The target is a DUF5678 domain-containing protein from an unclassified member of the Candidatus Altiarchaeales, and the sequence used may represent a single domain. Its binding site centres on a strand running from aspartate and lysine to phenylalanine and valine, flanked by loops and helices that mix charged and hydrophobic residues.

Target sequence: MEKTQKWREVMSKYVPEDFRYREYEGGYAVIIDKDVKFVPKDGDVVGTLEKIRSECPEKIPKLIKLHRG

The binder is a 125-residue nanobody, with starting sequence: QVQLQESGGGLVQAGGSLRLSCAASGRTFSRYSMGWFRQAPGKEREFVATINPSGSSTYYTDSVKGRFTISRDNAKNTVYLQMNSLKPDDTAVYYCAAANGFAIYGGRPSLYDYWGQGTQVTVSS

The two are predicted to dock like this:
Amino acid sequence: MEKTQKWREVMSKYVPEDFRYREYEGGYAVIIDKDVKFVPKDGDVVGTLEKIRSECPEKIPKLIKLHRG
Amino acid sequence: QVQLQESGGGLVQAGGSLRLSCAASGRTFSRYSMGWFRQAPGKEREFVATINPSGSSTYYTDSVKGRFTISRDNAKNTVYLQMNSLKPDDTAVYYCAAANGFAIYGGRPSLYDYWGQGTQVTVSS
Repeated sequence: MEKTQKWREVMSKYVPEDFRYREYEGGYAVIIDKDVKFVPKDGDVVGTLEKIRSECPEKIPKLIKLHRG
Repeated sequence: QVQLQESGGGLVQAGGSLRLSCAASGRTFSRYSMGWFRQAPGKEREFVATINPSGSSTYYTDSVKGRFTISRDNAKNTVYLQMNSLKPDDTAVYYCAAANGFAIYGGRPSLYDYWGQGTQVTVSS
């Protein structure tokens, strides 16, 4: 129902409680183990995923869309 | 983009201290997560420390916890690495890195978009 509430609950496991998402809303978070990389809405998410896979081919990153509320 | 320039490296005896600086130029420095990496001869580049955009959260690799402190001054567009109780094993080229977006818990080089040229730190026994 609330897309903003859903992804914020997921992200709360990976970022500090007081983290502010404002600059990243509309974009993506890429998660590998406990590392988080934010990609702006006009950023190259495909290229980002390709770099990560070439570095860590045995791991599958999670991709979270940071829907604006 | 952002251009990064490290300084403060040098030769120091074991047990000594050094403070590295990384000056950033270009667009909004306060938007980036910053990290320090190091690379010793014949080894892969290793994560050392990271700091979030506001400076409120930091993370360190286990071998430097309690000895190294990352900090930032967003008014001066500068990130620092205070290195205390230095050991010969800390000898490396130290690199400053910035993430377009945010990397907050660890040190995969692929998470960082911009890199400095490095500064040599040599710790003698």

Residues are numbered sequentially along each chain, without an antibody numbering scheme. All structures and effects described here are computed predictions, and binding has not been measured. The starting design engages the target through CDR3, where R108 forms salt bridges with target D33 and D35, and D113 with target K37. Each variant is compared with the incumbent, the best design so far.

R31K, in CDR1, leaves predicted affinity unchanged. The arginine only grazes target Y24, and the lysine makes similarly faint contact with Y24 and E23, so the edit preserves a charge that has no firm partner in this pose.

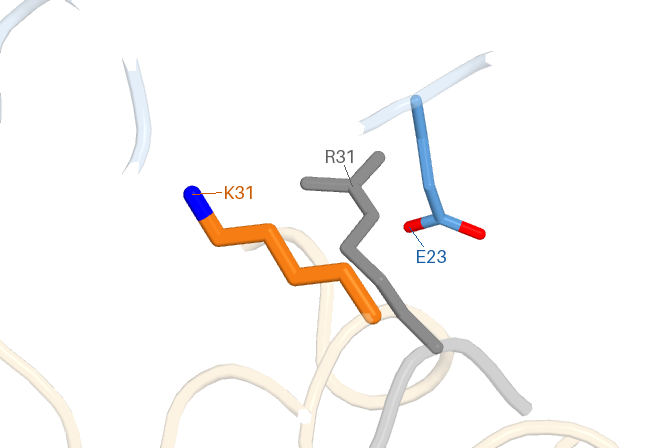
R31K near target E23, with the old side chain in gray, the new one in orange and target residues in blue. Dashes in these pictures mark polar contacts in a single prediction; some don't hold up in repeat predictions, and the text doesn't count them.

S110I, in CDR3, is expected neither to help nor to hurt. Serine lies against target K51, I52 and E55, hydrogen bonding to E55. Isoleucine instead meets I32, D35, E55 and C56, with a backbone hydrogen bond to D35. Contacts elsewhere are both gained and lost, suggesting an even exchange.

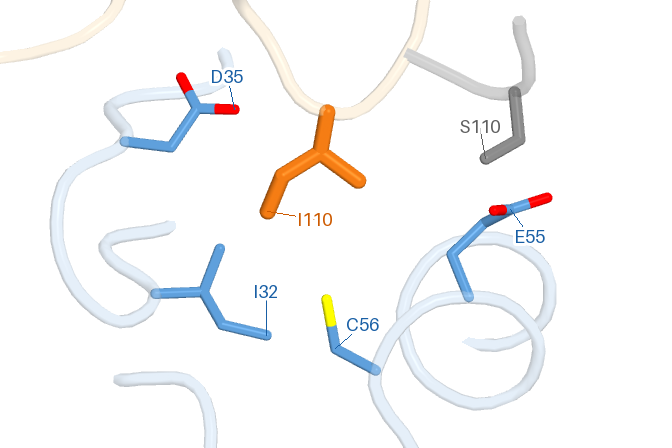
S110I with target I32, D35, E55 and C56, the old binder superposed on the new pose.

G101F, also in CDR3, is predicted to bind about as well as the incumbent. The ring rests against target Y24 and F38, but the glycine's backbone hydrogen bond to Y24 disappears, which may cancel the benefit.

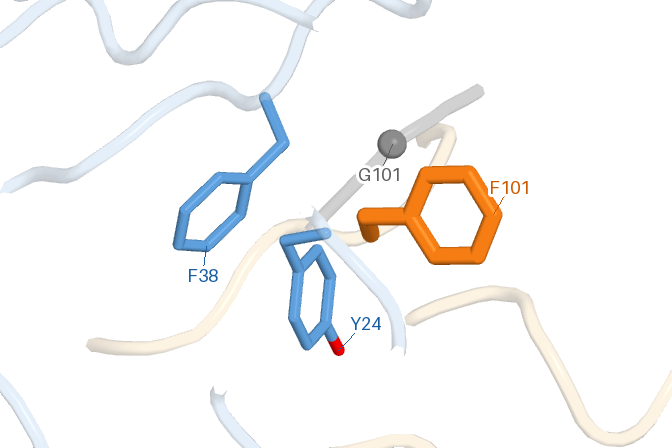
G101F with target Y24 and F38.

With S57T, in CDR2, predicted affinity holds steady. Neither residue makes lasting contact with the target, and the accompanying adjustments in CDR3 bring no net advantage.

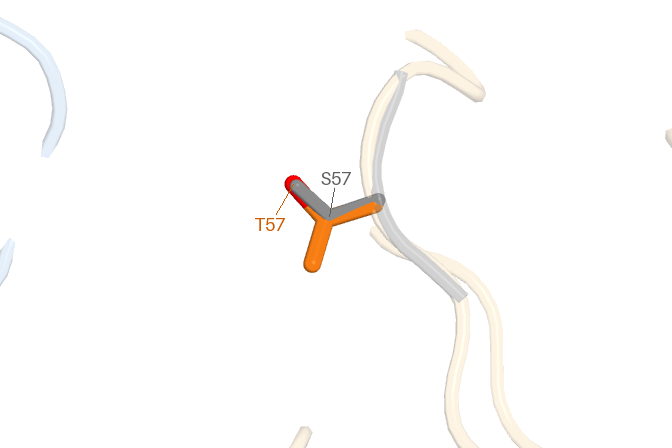
S57T, the old binder superposed on the new pose, with no target residue close enough to draw.

F102Y, in CDR3, is predicted to bind far more tightly and becomes the incumbent. Phenylalanine contacts only target F38, whereas tyrosine nestles among P16, F19, Y24 and F38, its backbone hydrogen bonding to Y24 and to the backbone of F38. Binder I104 also pairs with the backbone of target V36, and binder S54 reaches target D18. The new bonds at 102 come from the main chain, so the added hydroxyl probably acts indirectly, by favouring a better seating of the loop along the target strand.

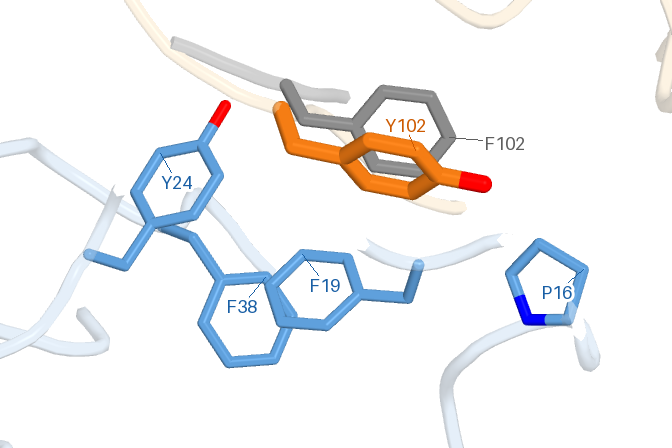
F102Y with target P16, F19, Y24 and F38.

Y105S, further along CDR3, is expected to hurt. Tyrosine covers target K34 and D35, which serine scarcely reaches, and binder G106 and G107 lose their backbone hydrogen bonds to D35. The ring may hold this turn in place, and a new salt bridge from binder R31 to target D42 does not make up for its removal.

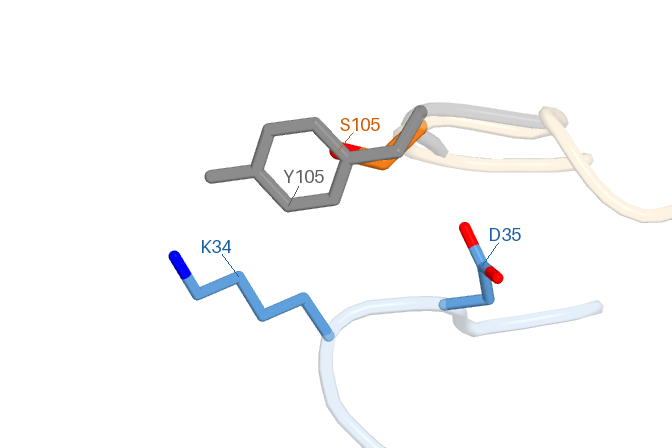
Y105S with target K34 and D35.

Predicted affinity decreases sharply with S110R. Arginine retains contact with target K51 and E55 and hydrogen bonds to the target's S54, but loses I52. The pose shifts, breaking the backbone pairing of binder Y102 and I104 with the strand. A long cationic side chain seems difficult to accommodate against this helix.

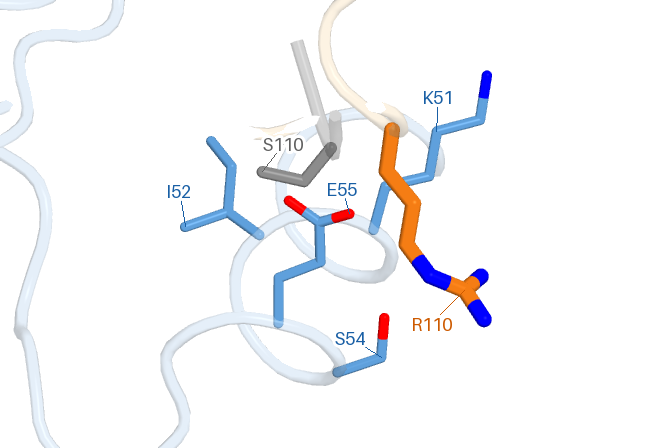
S110R with target K51, I52, S54 and E55.

N100L, in CDR3, is predicted to bind better and is carried forward alongside F102Y. Asparagine brushes several target residues between K37 and G43 without engaging any firmly. Leucine settles against P40, whose nonpolar ring is a natural partner for an aliphatic side chain. Binder R31 also gains a salt bridge with target D42, which may contribute.

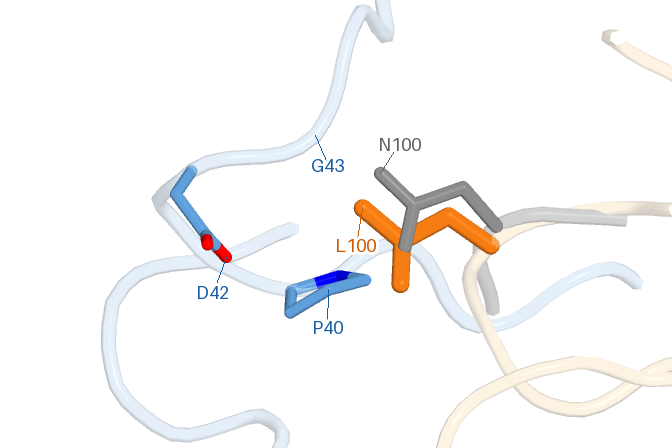
N100L with target P40, D42 and G43.

S110A makes no appreciable difference to predicted affinity. Alanine keeps the contacts with target K51, I52 and E55 and the backbone hydrogen bond to E55. Only the hydroxyl's hydrogen bond is lost, and it appears dispensable.

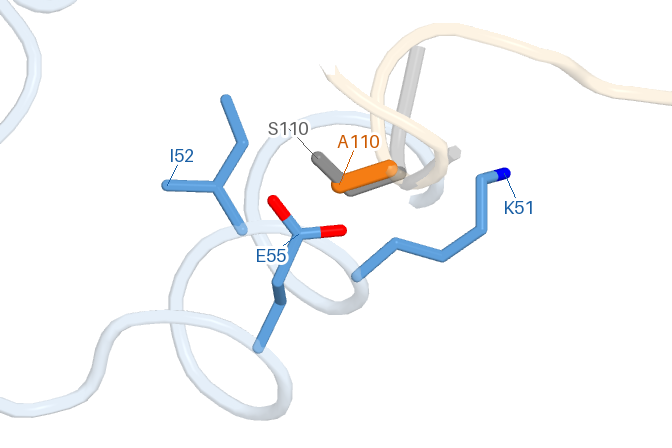
S110A with target K51, I52 and E55.

S54T, in CDR2, is predicted to bind much like the incumbent. Threonine supplies a hydroxyl just as serine does, preserving the hydrogen bond to target D18. A new backbone hydrogen bond from binder S30 to target R20 adds no evident benefit.

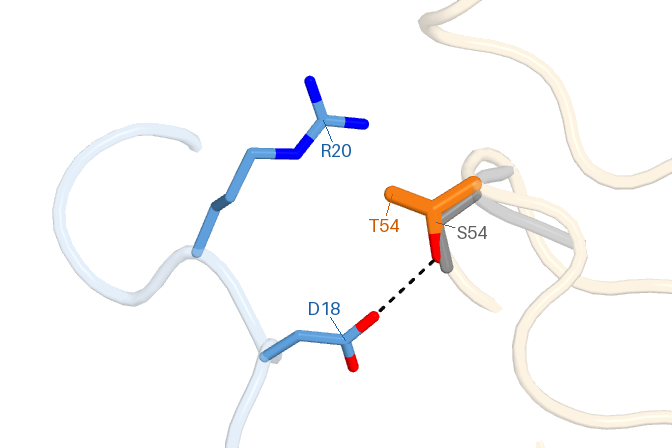
S54T with target D18 and R20.

G101R is predicted to bind far more weakly. The glycine sits close to target Y24, F38 and P40 with only slight contact, while the arginine variant cannot be placed reliably on the target. Crowding is a plausible cause, although there are no dependable new contacts to confirm it.

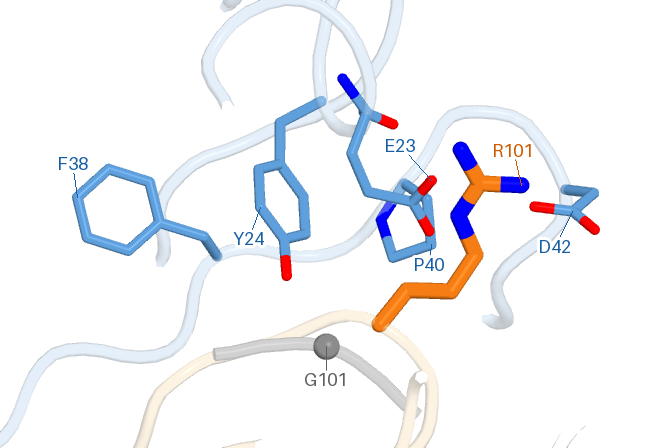
G101R, the variant superposed on the earlier design's pose, with target E23, Y24, F38, P40 and D42.

For I104Y, in CDR3, predicted affinity stays level. Isoleucine contacts target V36 and F38; tyrosine contacts V36 and Y14, while binder Y102 loses its side-chain contact with target Y24. Both residues pair with the backbone of V36, which may matter more than the shape of the side chain.

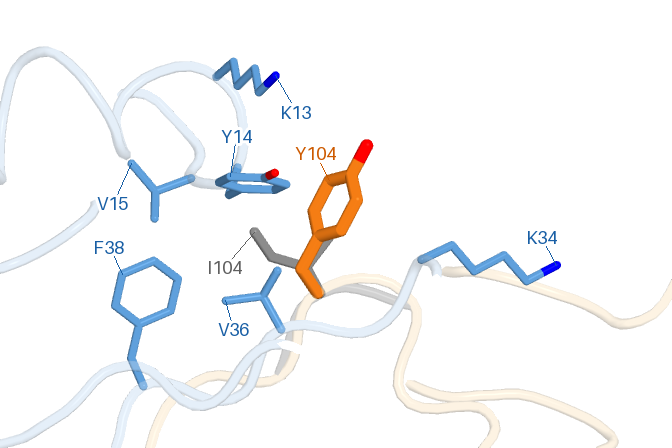
I104Y with target K13, Y14, V15, K34, V36 and F38.

L111E, in CDR3, is expected to hurt greatly. Leucine lies across target D35 and K37 and makes a backbone hydrogen bond to K37. With glutamate, the modelled arrangement becomes too uncertain to interpret. Replacing a hydrophobic group with a carboxylate beside D35 is probably costly, despite the nearby lysine.

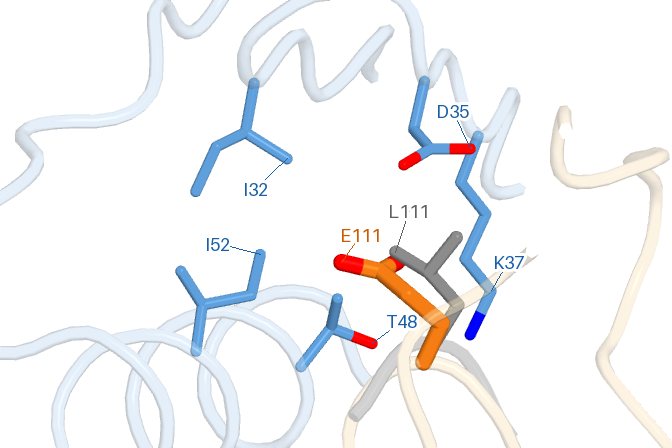
L111E, the variant superposed on the earlier design's pose, with target I32, D35, K37, T48 and I52.

S57F brings a large decrease in predicted affinity. Serine only skims target P16, and phenylalanine finds no stable partner, so direct contacts do not explain the result. The effect may be indirect: binder S54 and S56 lose their hydrogen bonds to target D18, and R31 its salt bridge with target D42.

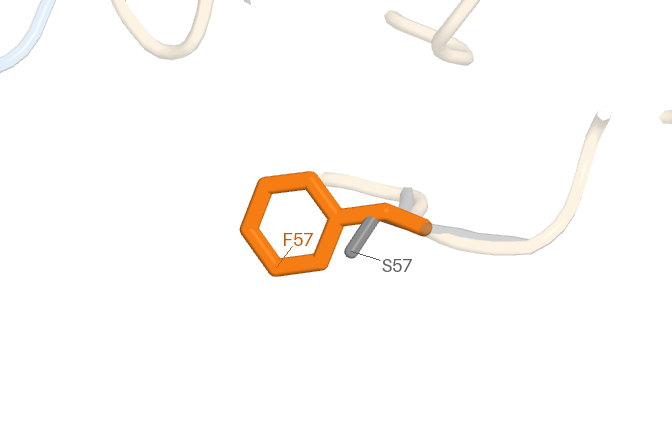
S57F, the old binder superposed on the new pose, with no target residue near enough to show.

R31L is predicted to bind much worse. In this incumbent, unlike the starting design, the arginine forms salt bridges with target E23 and D42. Leucine touches E23 but cannot complement either charge, and the CDR2 hydrogen bonds to target D18 also vanish. The positive charge appears to help anchor this side of the interface.

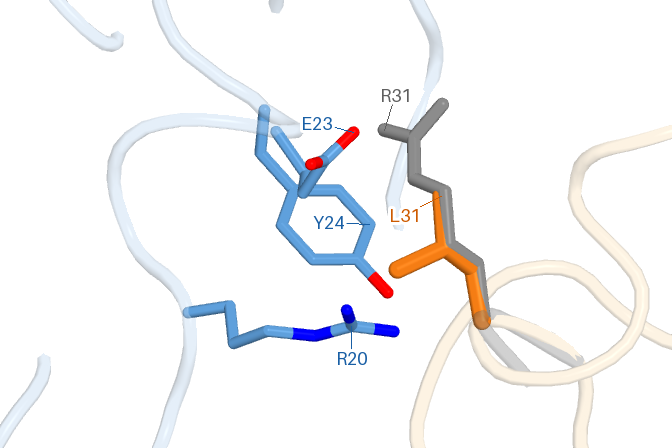
R31L with target R20, E23 and Y24, the old binder superposed on the new pose.

Predicted affinity increases with A103L, in CDR3, which joins F102Y and N100L in the incumbent. Alanine hardly reaches target V36 and K37, whereas leucine rests against K37. The hydrocarbon portion of a lysine is a useful nonpolar surface, and leucine probably covers it while leaving the charged tip available to binder D113.

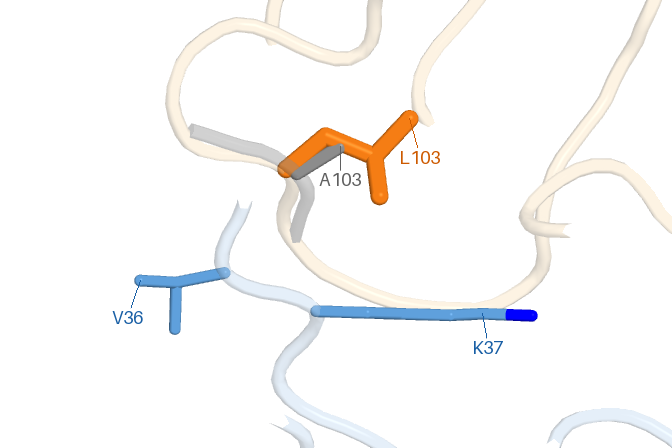
A103L with target V36 and K37.

G101F, now made in this incumbent, is predicted to bind far more weakly. The ring contacts target P40, while binder L100 loses its own contact with that proline, R31 its salt bridge with target D42, and R108 its packing against target D35. The same edit is neutral in the starting design, which suggests that the reseated loop no longer has room for bulk here.

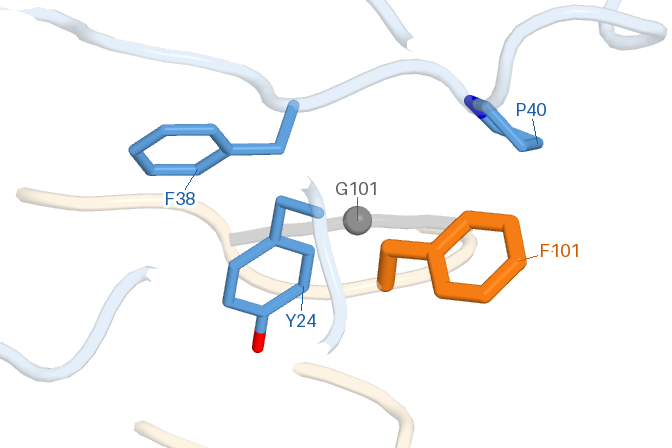
G101F with target Y24, F38 and P40.

Y105F has essentially no effect on predicted affinity. Phenylalanine remains against target K34, though it gives up the contact with D35. Taken with Y105S, this suggests that the ring matters more than its hydroxyl.

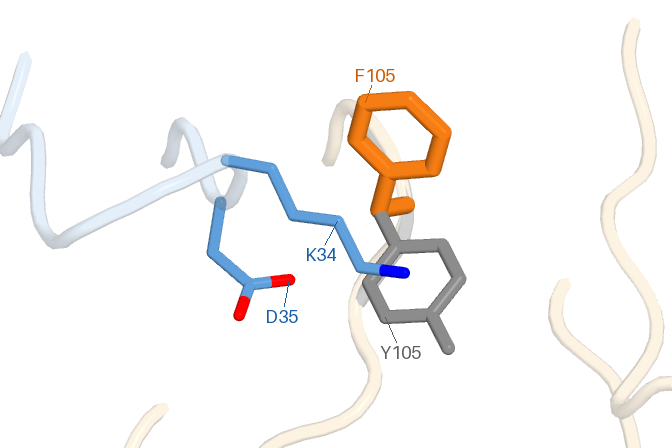
Y105F with target K34 and D35.

L103P is expected to hurt severely. Proline gives up the leucine's contact with target K37 and makes only glancing contact with D35 and V36. Binder Y102 loses its packing against target Y24 and its backbone pairing with F38, although binder L100 picks up such contacts. Proline restricts the main chain and lacks an amide hydrogen, so it probably distorts the segment that follows the target strand.

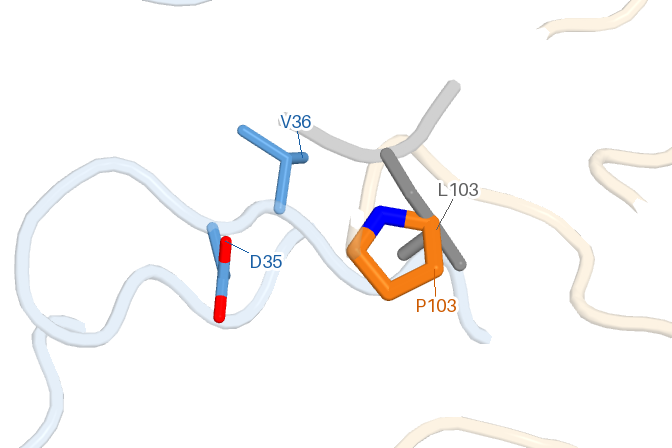
L103P with target D35 and V36, the old binder superposed on the new pose.

The best design overall combines N100L, F102Y and A103L. It is predicted to bind far more tightly than the starting design, and its interface is modelled with confidence.

Final sequence: QVQLQESGGGLVQAGGSLRLSCAASGRTFSRYSMGWFRQAPGKEREFVATINPSGSSTYYTDSVKGRFTISRDNAKNTVYLQMNSLKPDDTAVYYCAAALGYLIYGGRPSLYDYWGQGTQVTVSS

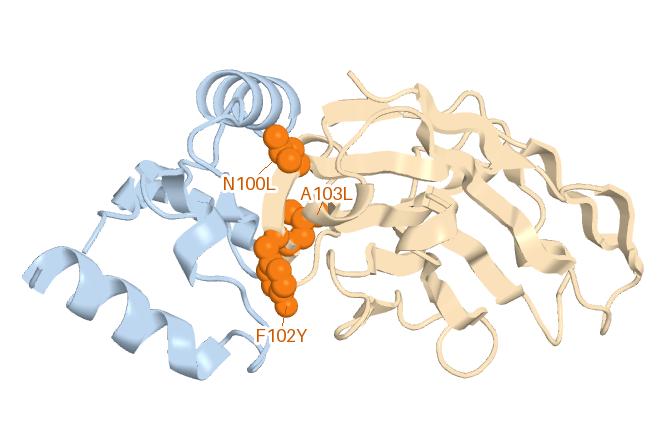
The final complex, with the target in pale blue, the binder in pale orange and the side chains that differ from the start as orange spheres.

The predictions favour a binder whose CDR3 runs along the target strand, with the backbones of positions 102 and 104 paired to target F38 and V36. Tyrosine at 102 fills the patch formed by target P16, F19, Y24 and F38, and leucines at 100 and 103 cover target P40 and K37. Position 104 accepts isoleucine or tyrosine, 105 prefers an aromatic ring against target K34, and 111 is best left as leucine. Around this core, the favoured design pairs R31 and R108 with the target's acidic residues, D113 with target K37 and K51, and small hydroxyl side chains at 54 and 56 with target D18, although the contributions of 56, 108 and 113 are not tested by any edit. The predictions disfavour bulk at 57, bulk at 101 once the loop is seated, proline at 103, arginine at 110, glutamate at 111, and removal of the charge at 31 or the ring at 105.